Researcher: How does a binder grip a surface made largely of threonines and charged side chains, with little exposed hydrocarbon to bury? That is the problem at this site on a BIG2 domain-containing protein, where each polar contact must repay the cost of displacing water.

The target sequence is: MFTGSYGKLETNTATVTVNEKTVEVESVELDTITAEVKIGETIDLKATVKPDGATDKKLTWKSSDTELATVTQTGKVKGVSEGEVKITATSSNGKSAEATVTVSKPDTE

The starting 80-residue minibinder is: SMSYKDRFKYHENEYKMLFNVFKKRGDKEGMKRVERNMKIFKEDRADFEAKFNPEEDPEDMAAFFAQHEDMLSRLRRRAQ

Co-folded model of the target and the binder:
């Protein structure tokens, strides 16, 4: 530990003191970088925020093509049409992880 | 601005309107896409409300509606 951790600014250089109450997200990880889902079915992608002690672990989810697959804000991916789509989880400070999801037709047999 | 409940209702009403447009036109593919997207919207809403408070989770709410606005806009373009 180094000295200089304190809660007040002493300079005129427009520096903002950040108290240790916040721990920034350093990375986001997904349980897989590739997955498959059938049309009309769902899979869960699980995301982990690092460090485990990060203050704000909120993630938002996005699909690169909603014609192929959608994703809920809890990481549930629904297959819509055949193809490959990227599903991204992003932290409030912009760290992200991405999985490639292949959507396939249901088994005919 | 529009409350989150009004935004949900707006989306449901838009899908109902688009379904009728496609039905009058005889566009069966358009009708199927509306039904599919309505089902996805309703299921996603239920999942969202079970895990989030829209008034206290504005970023999650914004992400929810961004996806569903995109899905709706694609059907609107087909209906033009």
């Amino acid at each position: 530990m180094f000295t200089g951790s304190y809660g007040k600014l002493e300079t005129n250089t427009a520096t903002v003191t950040v108290n240790e109450k916040t721990v920034e997200v350093e990375s986001v990880e997904l349980d897989t970088i590739t997955a498959e889902v059938k049309i009309g079915e769902t899979i869960d992608l699980k995301a982990t925020v690092k460090p485990d002690g990060a203050t704000d672990k909120k993630l938002t989810w996005k699909s690169s093509d909603t014609e192929l697959a959608t994703v809920t804000q809890t990481g549930k991916v629904k297959g819509v049409s055949e193809g490959e789509v990227k599903i991204t989880a992003t932290s409030s400070n912009g760290k992200s992880a991405e999985a490639t999801v292949t959507v396939s037709k249901p088994d005919t047999e | 601005s529009m409350s989150y409940k009004d935004r949900f209702k707006y989306h449901e009403n838009e899908y109902k309107m688009l379904f009728n447009v496609f039905k009058k036109r005889g566009d069966k593919e358009g009708m199927k896409r509306v039904e599919r997207n309505m089902k996805i919207f309703k299921e996603d809403r239920a999942d969202f409300e079970a895990k989030f408070n829209p008034e206290e989770d504005p970023e999650d709410m914004a992400a929810f509606f961004a996806q569903h606005e995109d899905m709706l806009s694609r059907l609107r373009r087909r209906a033009q």

Modeller: All structures and binding effects here are computed, not measured. The binder lays its second and third helices, and the loop between them, across the target's strands and loops. Each variant is built on the running best and compared with it, beginning with the starting design.

Researcher: What does R33L do in the second helix?

Modeller: It gives a far poorer predicted binder. The arginine forms a salt bridge with target E67, whereas leucine finds no stable contact. Losing that charge pair probably contributes, and R33 stays.

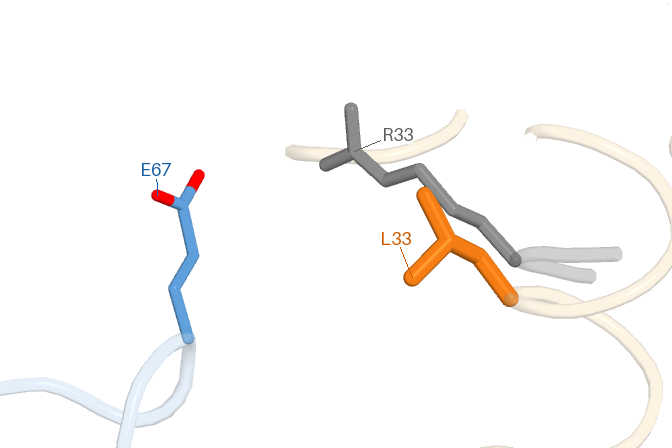
R33L beside target E67, with the old side chain in gray, the new one in orange and target residues in blue. These views use one predicted model apiece and draw its polar contacts as dashes; the text follows the consensus of the predictions, so the two can differ.

Researcher: And Q67R, in the third helix?

Modeller: That variant is far inferior by the score. Glutamine rests against target T66 and T70 and hydrogen-bonds to the backbone of V71. With arginine there is no reliable binding arrangement, so I can only infer that a longer, charged side chain cannot replace the amide.

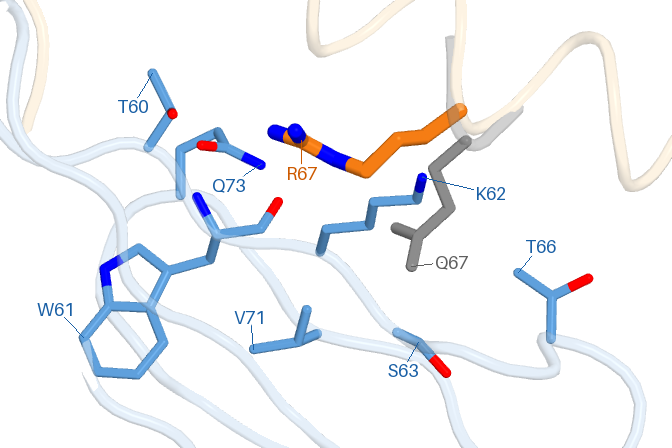
Q67R overlaid on the earlier pose, near target S63, T66, V71 and Q73.

Researcher: How does F52M fare in the connecting loop?

Modeller: It is predicted to be very harmful. The phenyl ring lies against target Q73 and T74, while methionine keeps no lasting contact, and binder F48 also loses its contact with Q73. A flat, rigid ring may cover this patch better than a flexible chain.

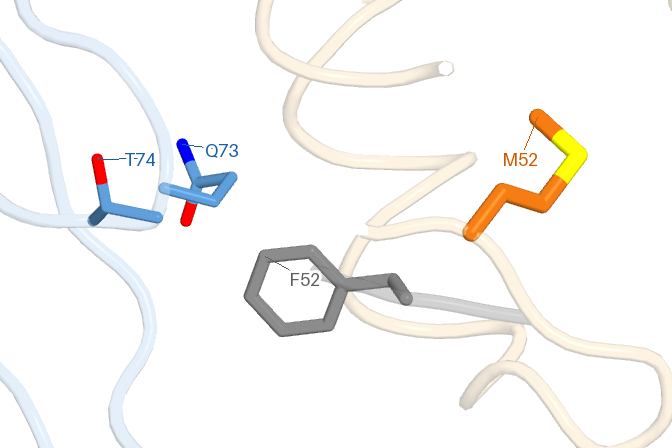
F52M with target Q73 and T74.

Researcher: What about D44S, in the second helix?

Modeller: By the score, it is much inferior. Aspartate sits against target T72, and with serine the binder's placement becomes uncertain. The shorter reach or the lost charge could be responsible.

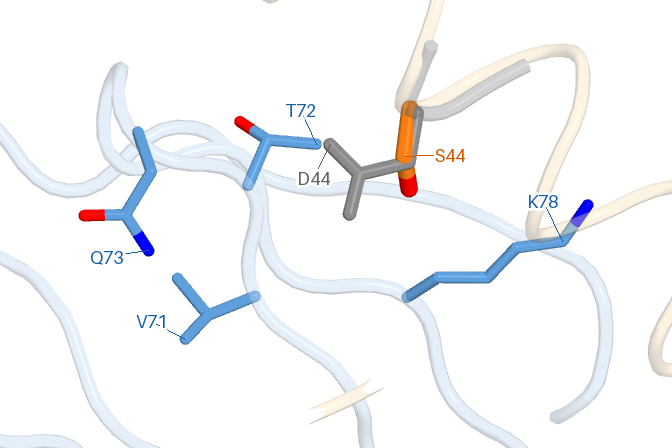
D44S with target V71, T72, Q73 and K78.

Researcher: And next door, E43H?

Modeller: The result is a much poorer predicted binder. Glutamate forms a salt bridge with target K78, which a mostly neutral histidine is unlikely to maintain. That remains an inference, since the variant has no dependable pose.

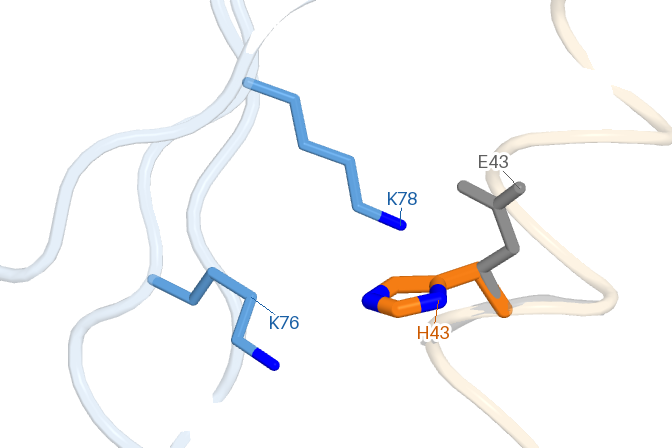
E43H superimposed on the earlier pose, with target K76 and K78.

Researcher: What happens with Q67Y?

Modeller: Tyrosine is predicted to be very harmful, and leaves the docking unresolved. Its bulky ring presumably fits badly where the slender glutamine reaches the backbone of target V71.

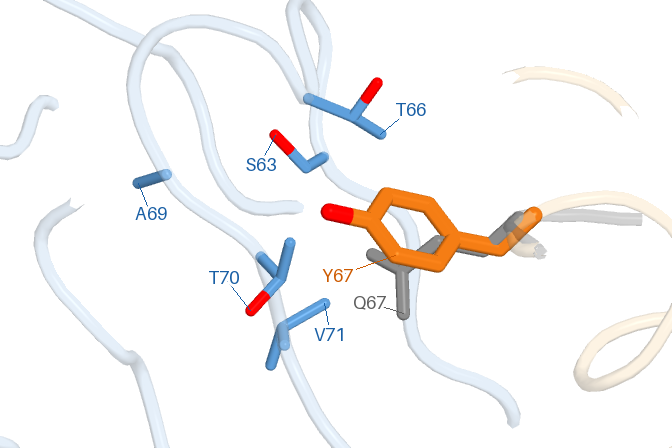
Q67Y placed on the earlier pose, near target T66, T70 and V71.

Researcher: How about A63I, in the third helix?

Modeller: It is far inferior by the score. Alanine nestles against target T60 and Q73, whereas isoleucine yields no convincing complex. There may be too little room for a larger side chain.

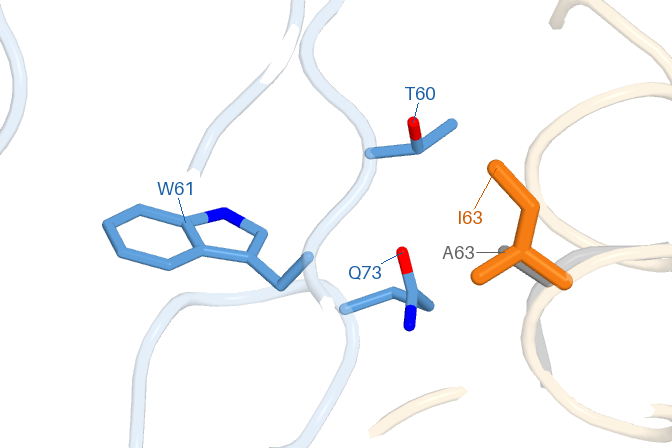
A63I overlaid on the earlier pose, with target T60, W61 and Q73.

Researcher: D47N swaps an acid for its amide in the second helix. What follows?

Modeller: A far poorer predicted binder, with no trustworthy pose. Aspartate touches and hydrogen-bonds to target T72 and T74, and forms a salt bridge with K76. Asparagine is nearly the same size, which suggests that the charge and the accepting oxygens are what matter.

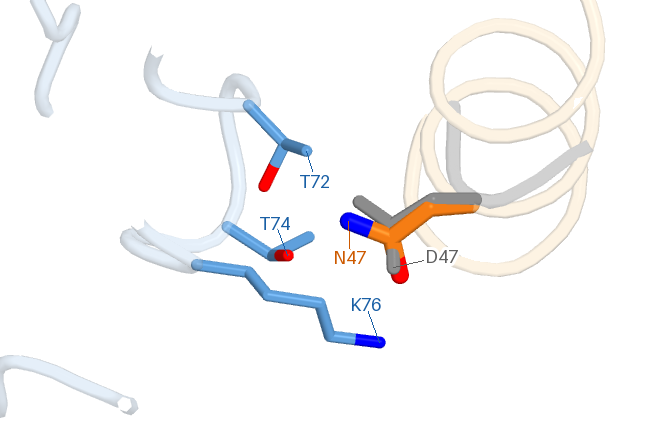
D47N set on the earlier pose, with target T72, T74 and K76.

Researcher: What does F52W do?

Modeller: It is predicted to do great harm. Phenylalanine's fit against target Q73 and T74 gives way to an uncertain complex. Being aromatic seems insufficient, perhaps because the indole is too large.

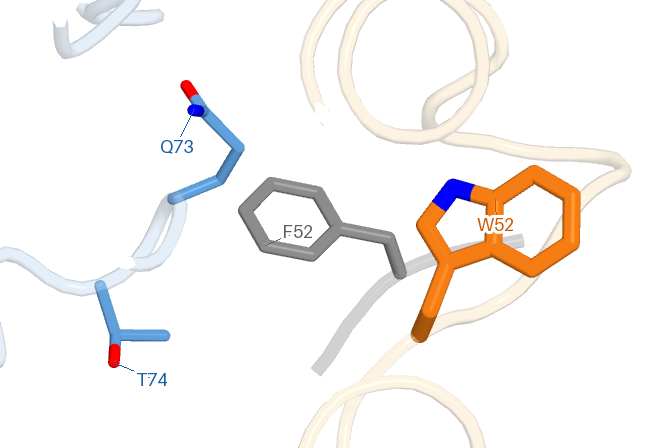
F52W beside target Q73 and T74.

Researcher: And Q67M?

Modeller: This one is much inferior by the score. Methionine still lies against target T66 and T70 and touches V71, but cannot donate glutamine's hydrogen bond to that backbone. This points to the bond's importance, although binder D47 and F48 also lose some packing.

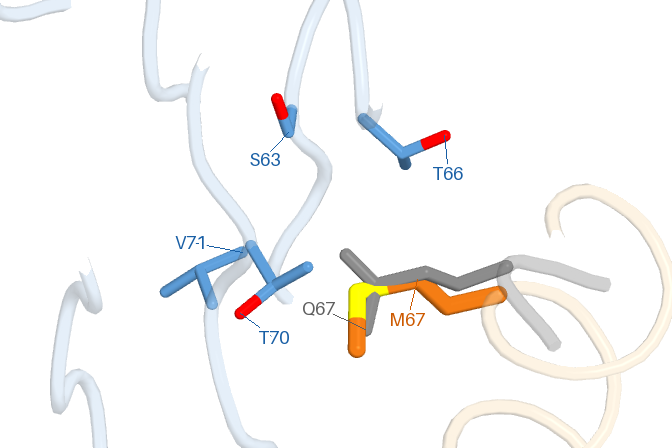
Q67M among target S63, T66, T70 and V71.

Researcher: How does F52R compare?

Modeller: Arginine makes a far poorer predicted binder. It only grazes target K58, L59 and Q73, apparently a weak substitute for a ring seated on Q73 and T74.

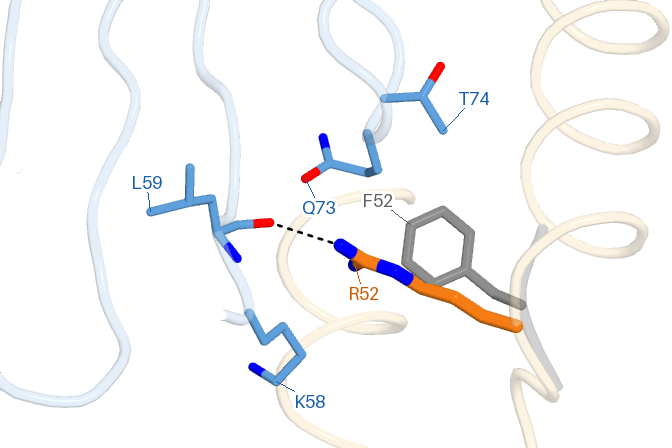
F52R with target K58, L59, Q73 and T74.

Researcher: What about F52Q?

Modeller: It is predicted to be very harmful. Glutamine holds no persistent contact, and as with methionine here, binder D44, D47 and F48 lose packing against target T72, T74 and Q73, respectively. The phenyl ring may help seat the neighbouring helix.

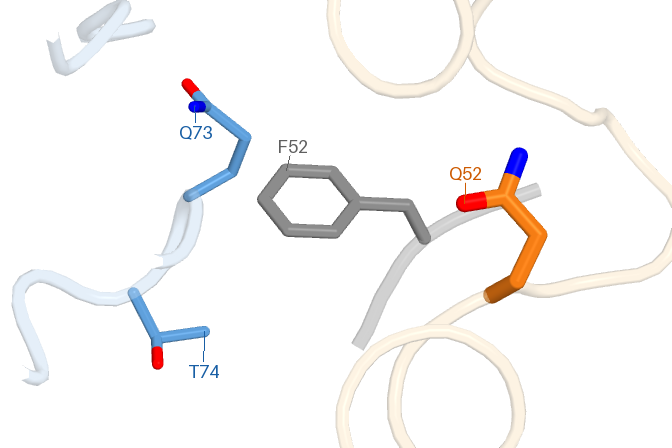
F52Q near target Q73 and T74.

Researcher: Q67E keeps the shape and adds a charge. How does it fare?

Modeller: The variant is far inferior by the score, and its placement is unreliable. Ionized glutamate has no side-chain hydrogen to donate, which fits the idea that the backbone of target V71 needs glutamine's amide as a partner.

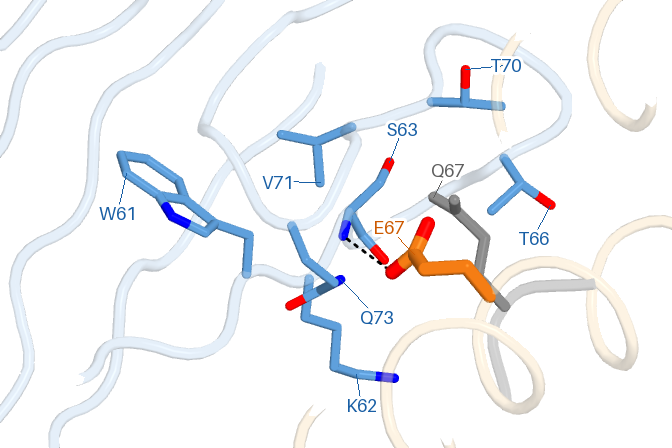
Q67E with target residues including T66, T70 and V71.

Researcher: And A63D?

Modeller: It yields a much poorer predicted binder. Aspartate keeps alanine's contacts with target T60 and Q73, adding a hydrogen bond to T60 and a salt bridge with K58, while binder F48 loses touch with Q73. These contacts do not readily explain the drop. Crowding, as suspected for isoleucine, or the cost of dehydrating a carboxylate might.

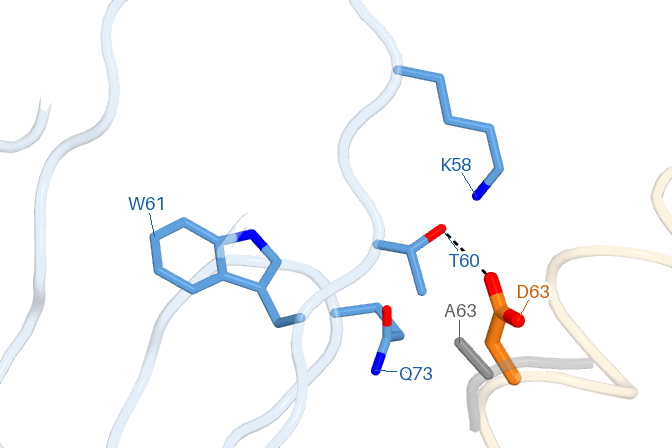
A63D with target K58, T60, W61 and Q73.

Researcher: What does M17R do, in the first helix?

Modeller: It is superior by the score and replaces the starting design as the running best. Neither side chain has a stable contact with the target, and binder D60 loses its packing and salt bridge with target K58. The contacts leave this gain unexplained.

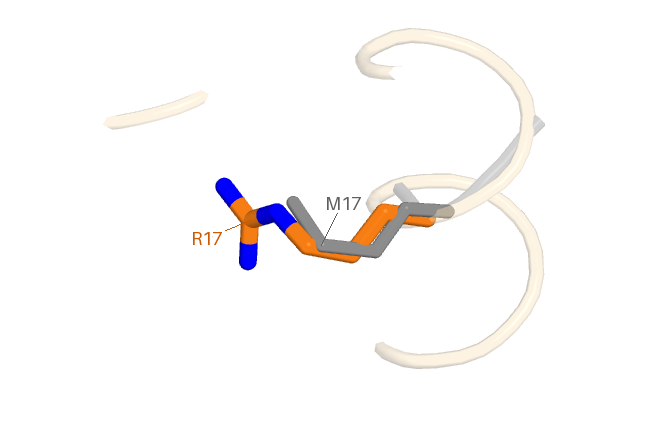
M17R, with no target residue near enough to draw.

Researcher: On that background, what about K51H in the second helix?

Modeller: Histidine is predicted to be helpful, and is carried forward with M17R. Both side chains lean on target T74. A compact, mostly neutral ring may sit there more comfortably than a flexible cation, though the unchanged contact cannot establish that.

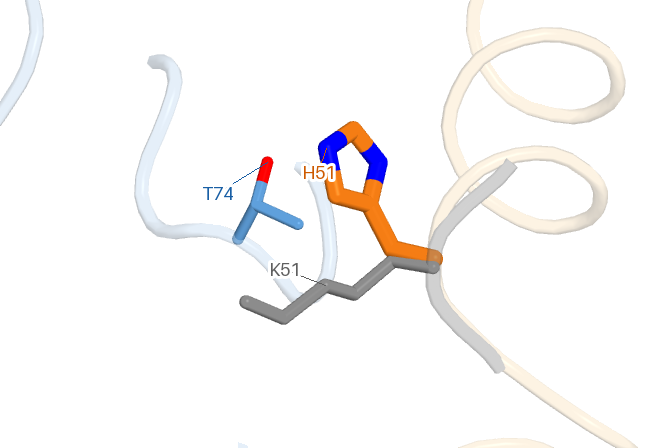
K51H beside target T74.

Researcher: How does Q67G fare?

Modeller: It is a far poorer predicted binder than the running best, so Q67 stays. Glycine has no side chain to meet target T66 and T70 or bond to V71, which plausibly explains why no clear pose emerges.

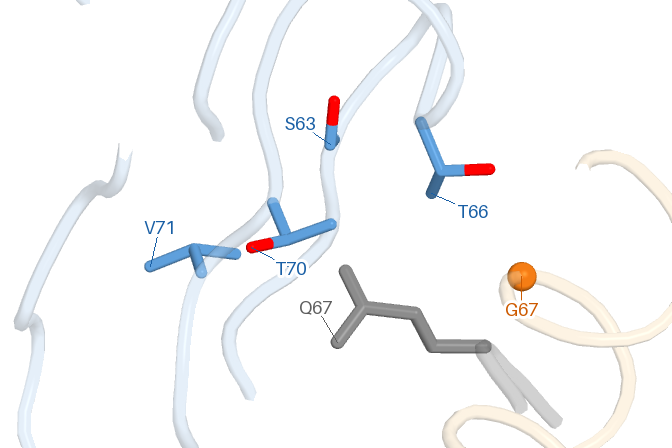
Q67G with target S63, T66, T70 and V71.

Researcher: And D60Q, in the third helix?

Modeller: That mutation gives a better predicted binder and is kept. In the running best, aspartate only rests against target Q73. Glutamine retains that contact and adds a hydrogen bond to the backbone of target L59, a plausible source of the gain. Meanwhile binder E59 comes against target S92, and binder A63 loses contact with target Q73.

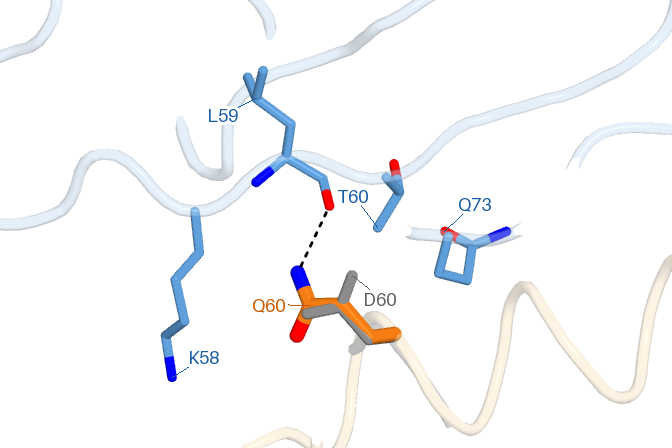
D60Q with target K58, L59, T60 and Q73.

Researcher: Which design comes out best overall?

Modeller: The one combining M17R, K51H and D60Q. It is far superior to the start by the score, and its interface is confidently predicted.

Its sequence is: SMSYKDRFKYHENEYKRLFNVFKKRGDKEGMKRVERNMKIFKEDRADFEAHFNPEEDPEQMAAFFAQHEDMLSRLRRRAQ

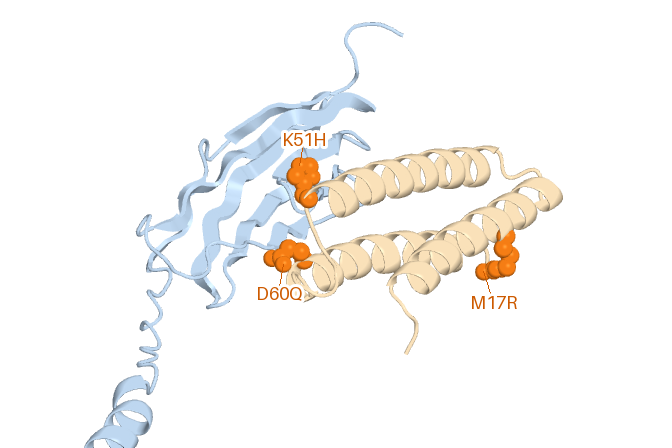
The final complex, with the target in pale blue, the binder in pale orange and the mutated side chains as orange spheres.

Researcher: So what does this target want from a binder?

Modeller: The predictions favor closely matched polar groups. On the binder's second helix, that means carboxylates: E43 for target K78, D44 against T72, and D47 for T72, T74 and K76. On the third, it means neutral amides that reach the target's backbone, Q67 to V71 and Q60 to L59.

They also favor a phenyl ring at binder position 52 over target Q73 and T74, histidine over lysine at position 51, and a small alanine at position 63 against target T60. Arginine is preferred at binder positions 17 and 33, although neither makes a steady contact in the final complex.

The changes to avoid are neutralizing those acids, replacing Q67 or F52 even with close relatives, and enlarging A63, where even added polar contacts come with poorer predicted binding.